The binder covers a stretch of a putative fructokinase from Nitrosopumilales where two β-strands, one of them rich in glycine, lie alongside hydrophobic side chains and several loops.

Target sequence: MGTGVGGGIIINGKIHRGRTNIAGEWGHHTLKQNGNNCYCGKNGCVETYLSGPALEKRWTELTGKADSLELITNNLNDSKANQWKSEFLANFGASLANVIDILDPDAIVLGGGVSNVPFLYDEGRDAVYNQVFSDLVDTPILQNKLGDSAGVFGACLL

Starting binder, a 65-residue minibinder: ETMRERVFRFAERVLRALEPIRPQMQGIRMVVVLMPDEDDEEEEEEDEEANEAFRAQMLPVIRRR

Every structure and outcome here is computed, and no binding has been measured. At the start, the binder's strand, residues 30 to 35, pairs with target G6 to I10 on one side and D106 to G111 on the other. Its first helix lies over target I10 and I15, and its second over L142 and L146, with an acidic loop connecting strand and second helix. Each trial is compared with the parent sequence, the best design so far, which changes only after a predicted gain.

Trial 1 combines M3Y, V31T and M58R, and is predicted to be harmless. Binder Y3 adds a hydrogen bond to the backbone of target G4, while R58 gives up methionine's packing on target L142. The pose shifts, and T31 pairs with target A107 and V109 instead of I10. These changes may offset one another, and none is kept.

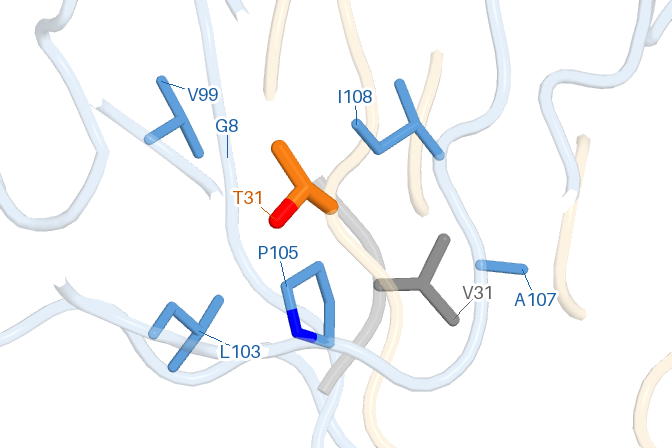
V31T near target V99, P105 and A107, with the old binder overlaid on the new pose, the old side chain gray, the new orange and target residues blue. The close-ups each come from a single predicted structure, whose polar contacts are dashed; the description keeps to bonds found in a majority of the models.

Trial 2, A53N, makes no predicted difference. Asparagine rests against target L146 as alanine does, so this spot on the second helix seems to tolerate a small polar group.

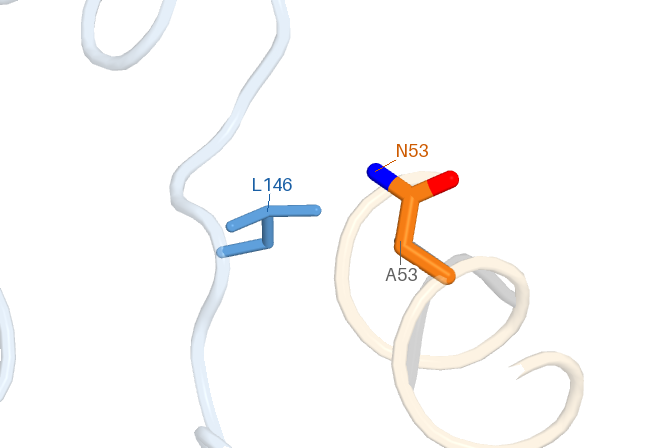
A53N beside target L146.

In trial 3, E43R is predicted to be harmless. The glutamate, in the acidic loop, has no steady partner, and arginine comes close to the like charge of target K145. A mobile loop may be able to absorb that repulsion.

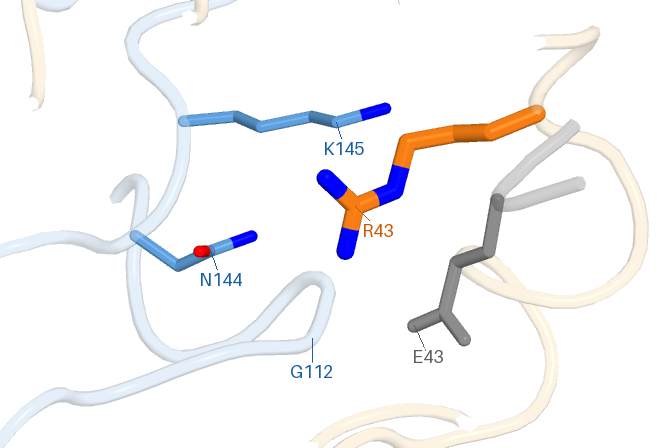
E43R with target G112, N144 and K145.

Trial 4 brings L15V, I28N and V31Y, for a large predicted loss. Binder V15 still touches target I10 and G13, N28 trades packing on D106 for a hydrogen bond to N12, and Y31 keeps its backbone pairing with I10. However, the pose shifts and binder V33 and P36 lose their packing on target G8 and V114. A bulky tyrosine could be displacing the strand, though the three mutations cannot be separated.

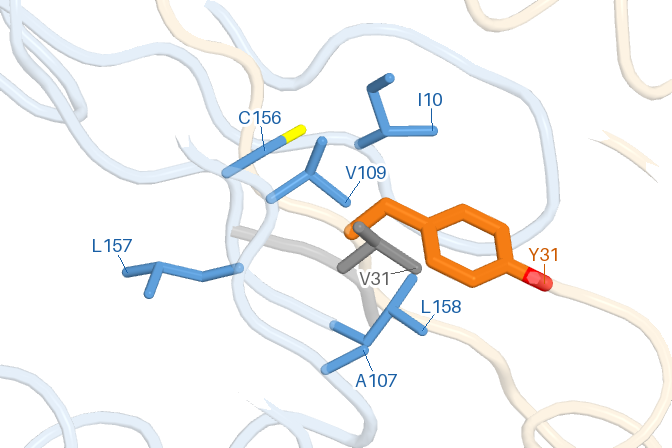
V31Y among target I10, A107 and V109.

E43Q, in trial 5, is predicted to be neutral. Neither glutamate nor glutamine finds a lasting partner on the target, which suggests that this charge contributes little in the present pose.

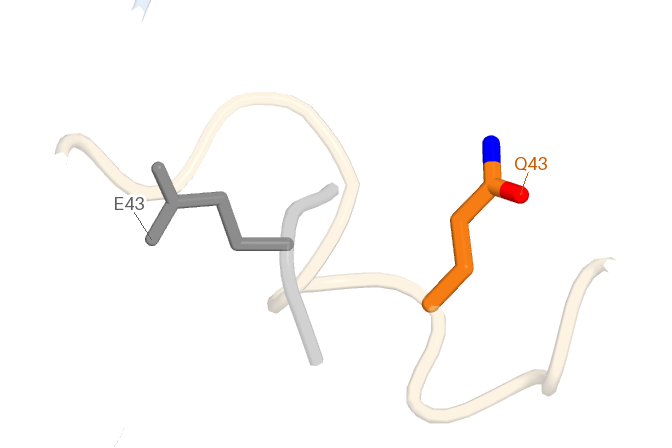
E43Q, with the old binder overlaid on the new pose and no target residue near enough to draw.

Trial 6 tests D37P, which is predicted to be helpful. Just past the strand, the aspartate makes backbone hydrogen bonds with target G4 and G113 and sits against S51 to P53. Proline gives these up and packs on target L146, while binder M35 gains packing on W26 and a backbone hydrogen bond with G112. Removing a partly buried charge or stiffening the strand's exit could explain the gain. D37P enters the parent sequence.

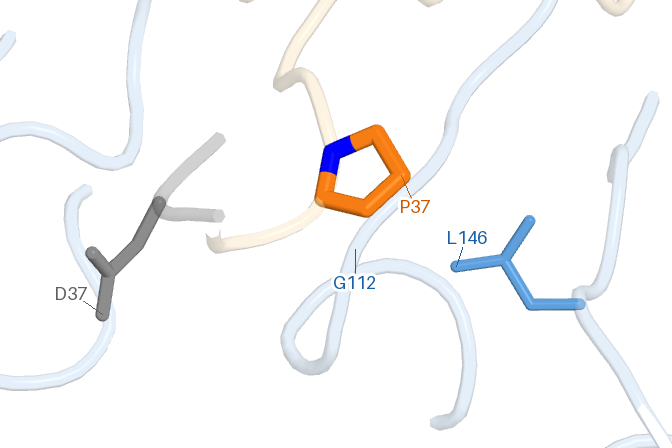
D37P near target G112 and L146, with the old binder overlaid on the new pose.

With R6Q, trial 7 is predicted to be harmless. The arginine on the first helix only grazes target T3, and glutamine settles against G2. Binder R4 loses its salt bridge to target E25 at no apparent net cost.

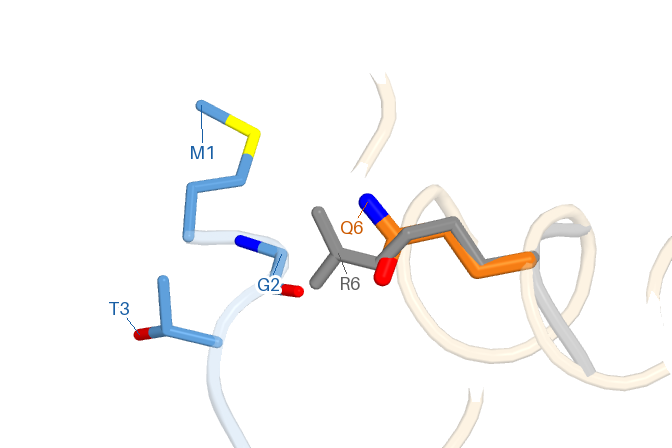
R6Q beside target M1, G2 and T3.

Trial 8 makes R4Y, D47H and V61L together, and the predicted loss is large. Binder R4 hydrogen-bonds to the backbone of target G7, N21 and A23 and forms a salt bridge with E25, whereas tyrosine keeps only the packing on I22. H47 loses the aspartate's contact with target G147, and L61 touches P140 and L142 as valine does. The lost polar contacts are plausible causes, but no mutation is isolated.

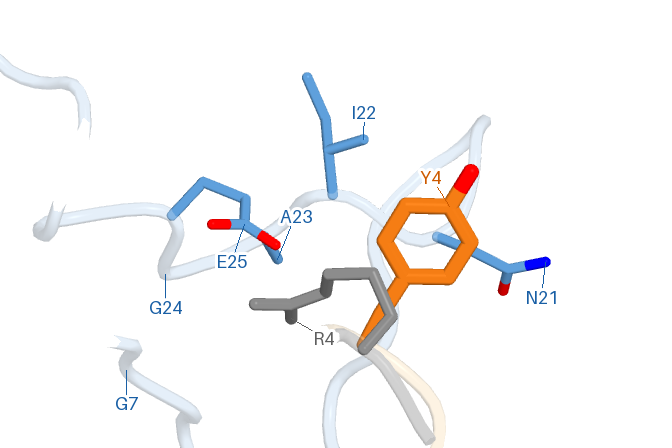
R4Y with target G7, N21, I22, A23 and E25.

P36L gives a predicted gain in trial 9. Proline, at the end of the strand, packs on target G6. Leucine lies along G2 to G4 and makes backbone hydrogen bonds with G4 and G52. Unlike proline it has an amide hydrogen to donate, which may help extend the pairing. The pose shifts as well, taking binder M30 off target I9, so the effect is probably more than local. The parent sequence now carries P36L and D37P.

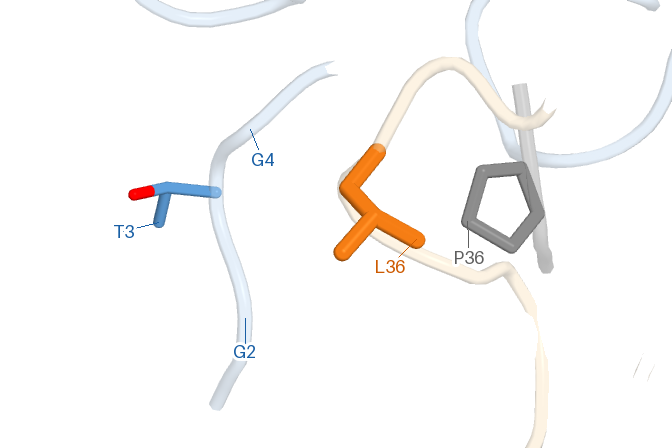
P36L along target G2, T3 and G4, with the old binder overlaid on the new pose.

In trial 10, N51W is predicted to be harmful. Asparagine on the second helix only brushes target L146. Tryptophan packs on N144, but the pose shifts and binder V14 loses its own contact with that residue. The large ring may be competing for space already in use.

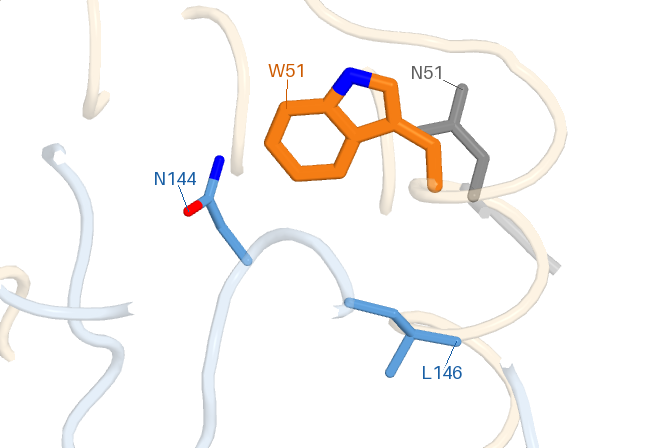
N51W near target N144 and L146.

Trial 11, R4M, is predicted to be harmless. Methionine packs on target I22 and E25 without arginine's hydrogen bonds or salt bridge, and in the shifted pose binder E12 forms a salt bridge with target R17. Arginine's polar network therefore looks dispensable here, and its removal may not be enough to explain trial 8.

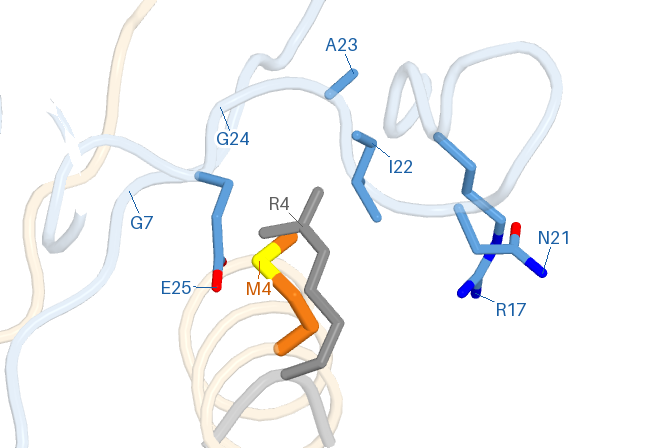
R4M with target N21, I22, A23 and E25.

For E12R, in trial 12, the prediction is no real change. Glutamate on the first helix leans on target I15, while arginine sits near the positive charge of R17. Exposure to solvent may soften the repulsion.

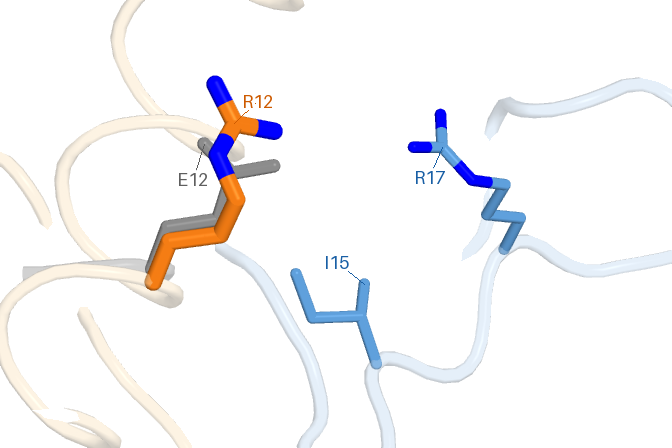
E12R beside target I15 and R17.

Trial 13 combines A11R, R29Y and L34R, and is predicted to be very harmful. The complex can no longer be modelled with confidence, so the new contacts are unknown. In the parent sequence, binder A11 fits against target I10 and I15, R29 forms a salt bridge with D106, and L34 packs on G111. Long, charged side chains in place of A11 and L34 could be hard to accommodate, though any of the three mutations might be responsible.

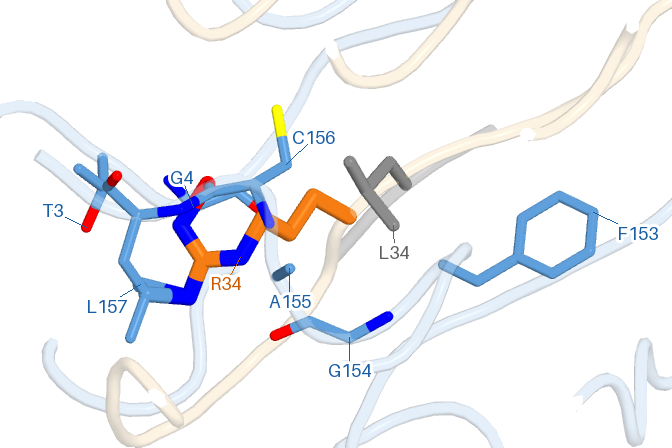
L34R with target T3, G4 and F153 to L157.

Trial 14 tries V31L, a neutral change by prediction. In the current pose, valine packs on target V99 and P105 and pairs with A107 and V109. Leucine pairs with I10 on the opposite side and packs on A107, so the strand appears able to sit in more than one way.

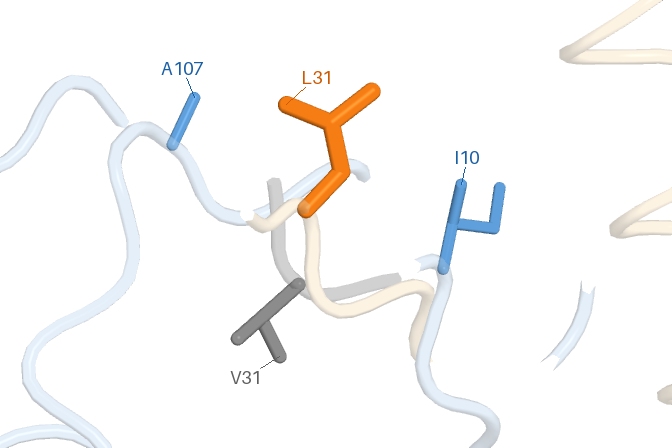
V31L near target I10 and A107, with the old binder overlaid on the new pose.

V31I, E43D and D47N come together in trial 15 and are predicted to be helpful. The pose shifts, with binder I31 pairing with target I10 and packing on V109. D43, where glutamate has no steady partner, lies against target G147 and hydrogen-bonds to the backbone of D148. N47 turns a glancing contact with G147 into a hydrogen bond to its backbone. Branched isoleucine suits a strand, and short polar side chains suit exposed backbone, but the credit cannot be divided. All three join the parent sequence.

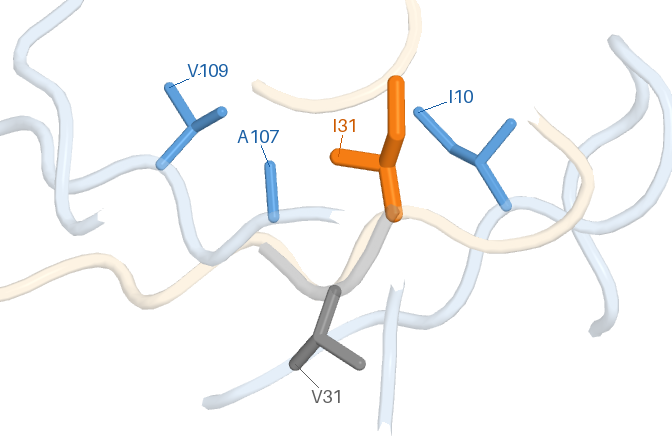
V31I with target I10, A107 and V109, with the old binder overlaid on the new pose.

Trial 16, M30F, brings a predicted loss. Methionine reaches into a hydrophobic patch formed by target I9, I11, L103 and P105, while its backbone bonds to D106. Phenylalanine lies against I10, A107 and V109 instead, and in the shifted pose binder A11 and V14 come off I10. The rigid ring seems to fit the patch less well than a flexible chain.

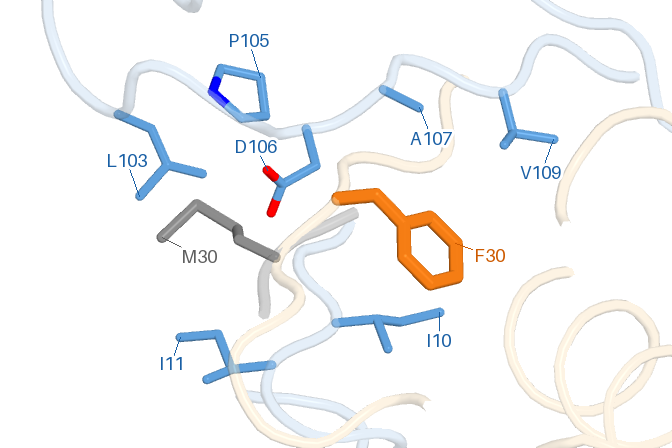
M30F among target I10, I11, L103, P105, A107 and V109.

In trial 17, L36F, A50E and V61I are together predicted to be harmful. Binder L36 now sits among target V5, W26, L110 and V114. Phenylalanine keeps these neighbours and reaches L50, but loses the backbone hydrogen bond with V114, and binder M35 comes off G111 and G112. E50 still touches target K145, and I61 adds L142 to its contact with P140. Crowding at position 36 is one possible cause, untested on its own.

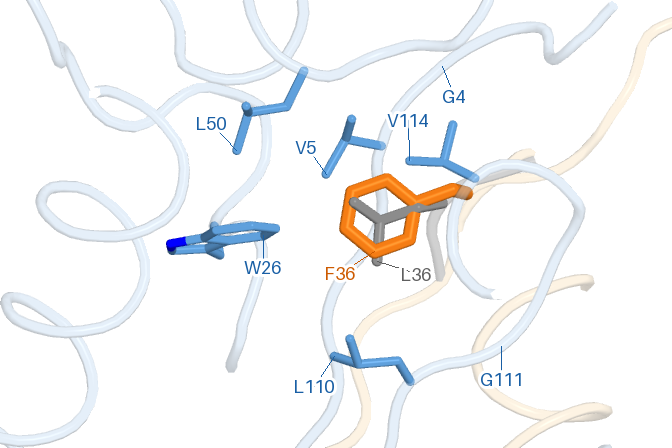
L36F among target V5, W26, L50, L110 and V114.

E45K, in trial 18, is a predicted loss. The glutamate's backbone pairs with target G147, whereas lysine only skims L146 and G147. Binder P37 and D40 also leave target T3, suggesting that the charge reversal reshapes the acidic loop.

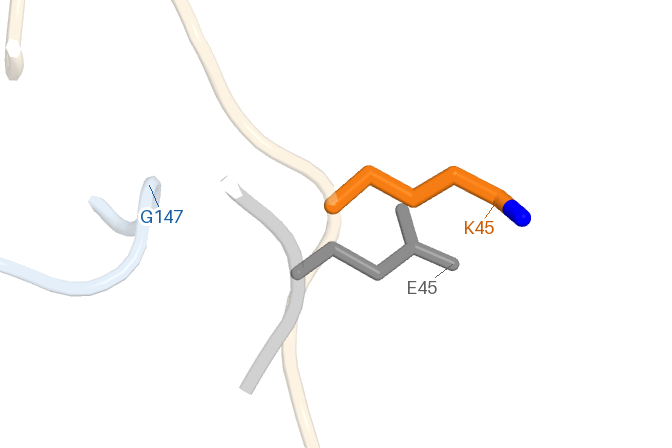
E45K beside target G147.

Trial 19 makes A50R, which is predicted to be harmful. Alanine on the second helix sits against target K145, while arginine makes only faint contact with N144, L146 and G147. Binder F10 and M35 also lose their packing on L146. The added length, or a positive charge near K145, may unsettle this region.

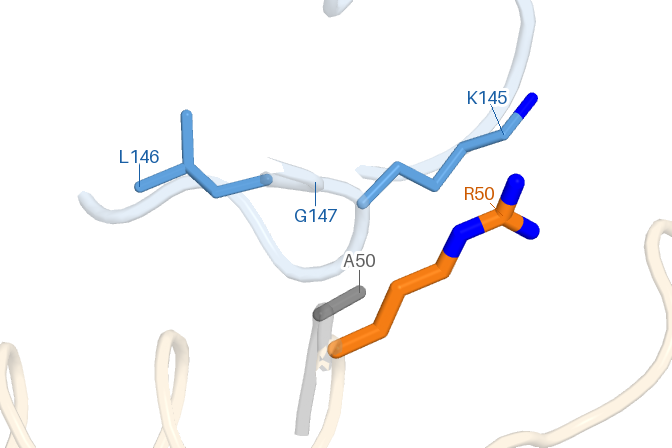
A50R near target K145, L146 and G147.

The best design overall comes from trial 15 and carries V31I, P36L, D37P, E43D and D47N. Its interface is modelled with confidence, and its predicted gain over the start is large.

Final binder: ETMRERVFRFAERVLRALEPIRPQMQGIRMIVVLMLPEDDEEDEEENEEANEAFRAQMLPVIRRR

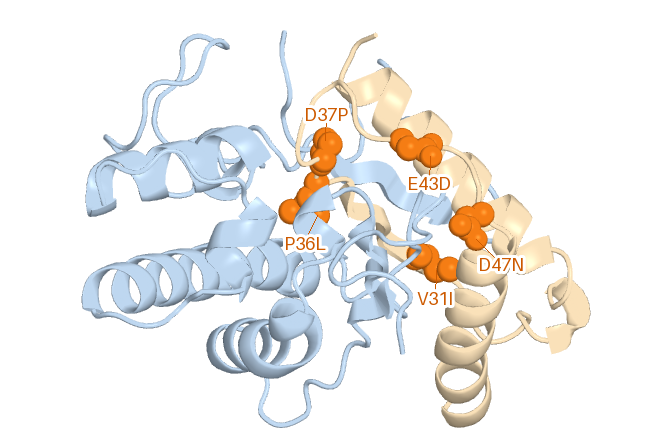
The final complex, with the target pale blue, the binder pale orange and side chains that differ from the start as orange spheres.

For this target, the predictions favor a binder strand that pairs on both edges and carries aliphatic or methionine side chains. Binder M30 fills the patch at target I9 and L103, I31 meets V109, V32 meets V99, and L34 and L36 pack around W26 and L110, with proline following at 37. On the first helix, small A11 and hydrophobic V14 and L15 cover target I10, while F10 joins F54 of the second helix over V109 and N144. The favored loop has short polar residues at 43 and 47 and keeps E45, all against the backbone of target G147 and D148, with alanine at 50 beside K145.

Binder positions 4, 6, 12 and 53 tolerate the single mutations tried. The predictions argue against phenylalanine at 30, tryptophan at 51 and positive charge at 45 or 50. Aromatics at 31 or 36 and arginine at 11 or 34 also deserve caution, although their predicted losses come only in combination with other mutations.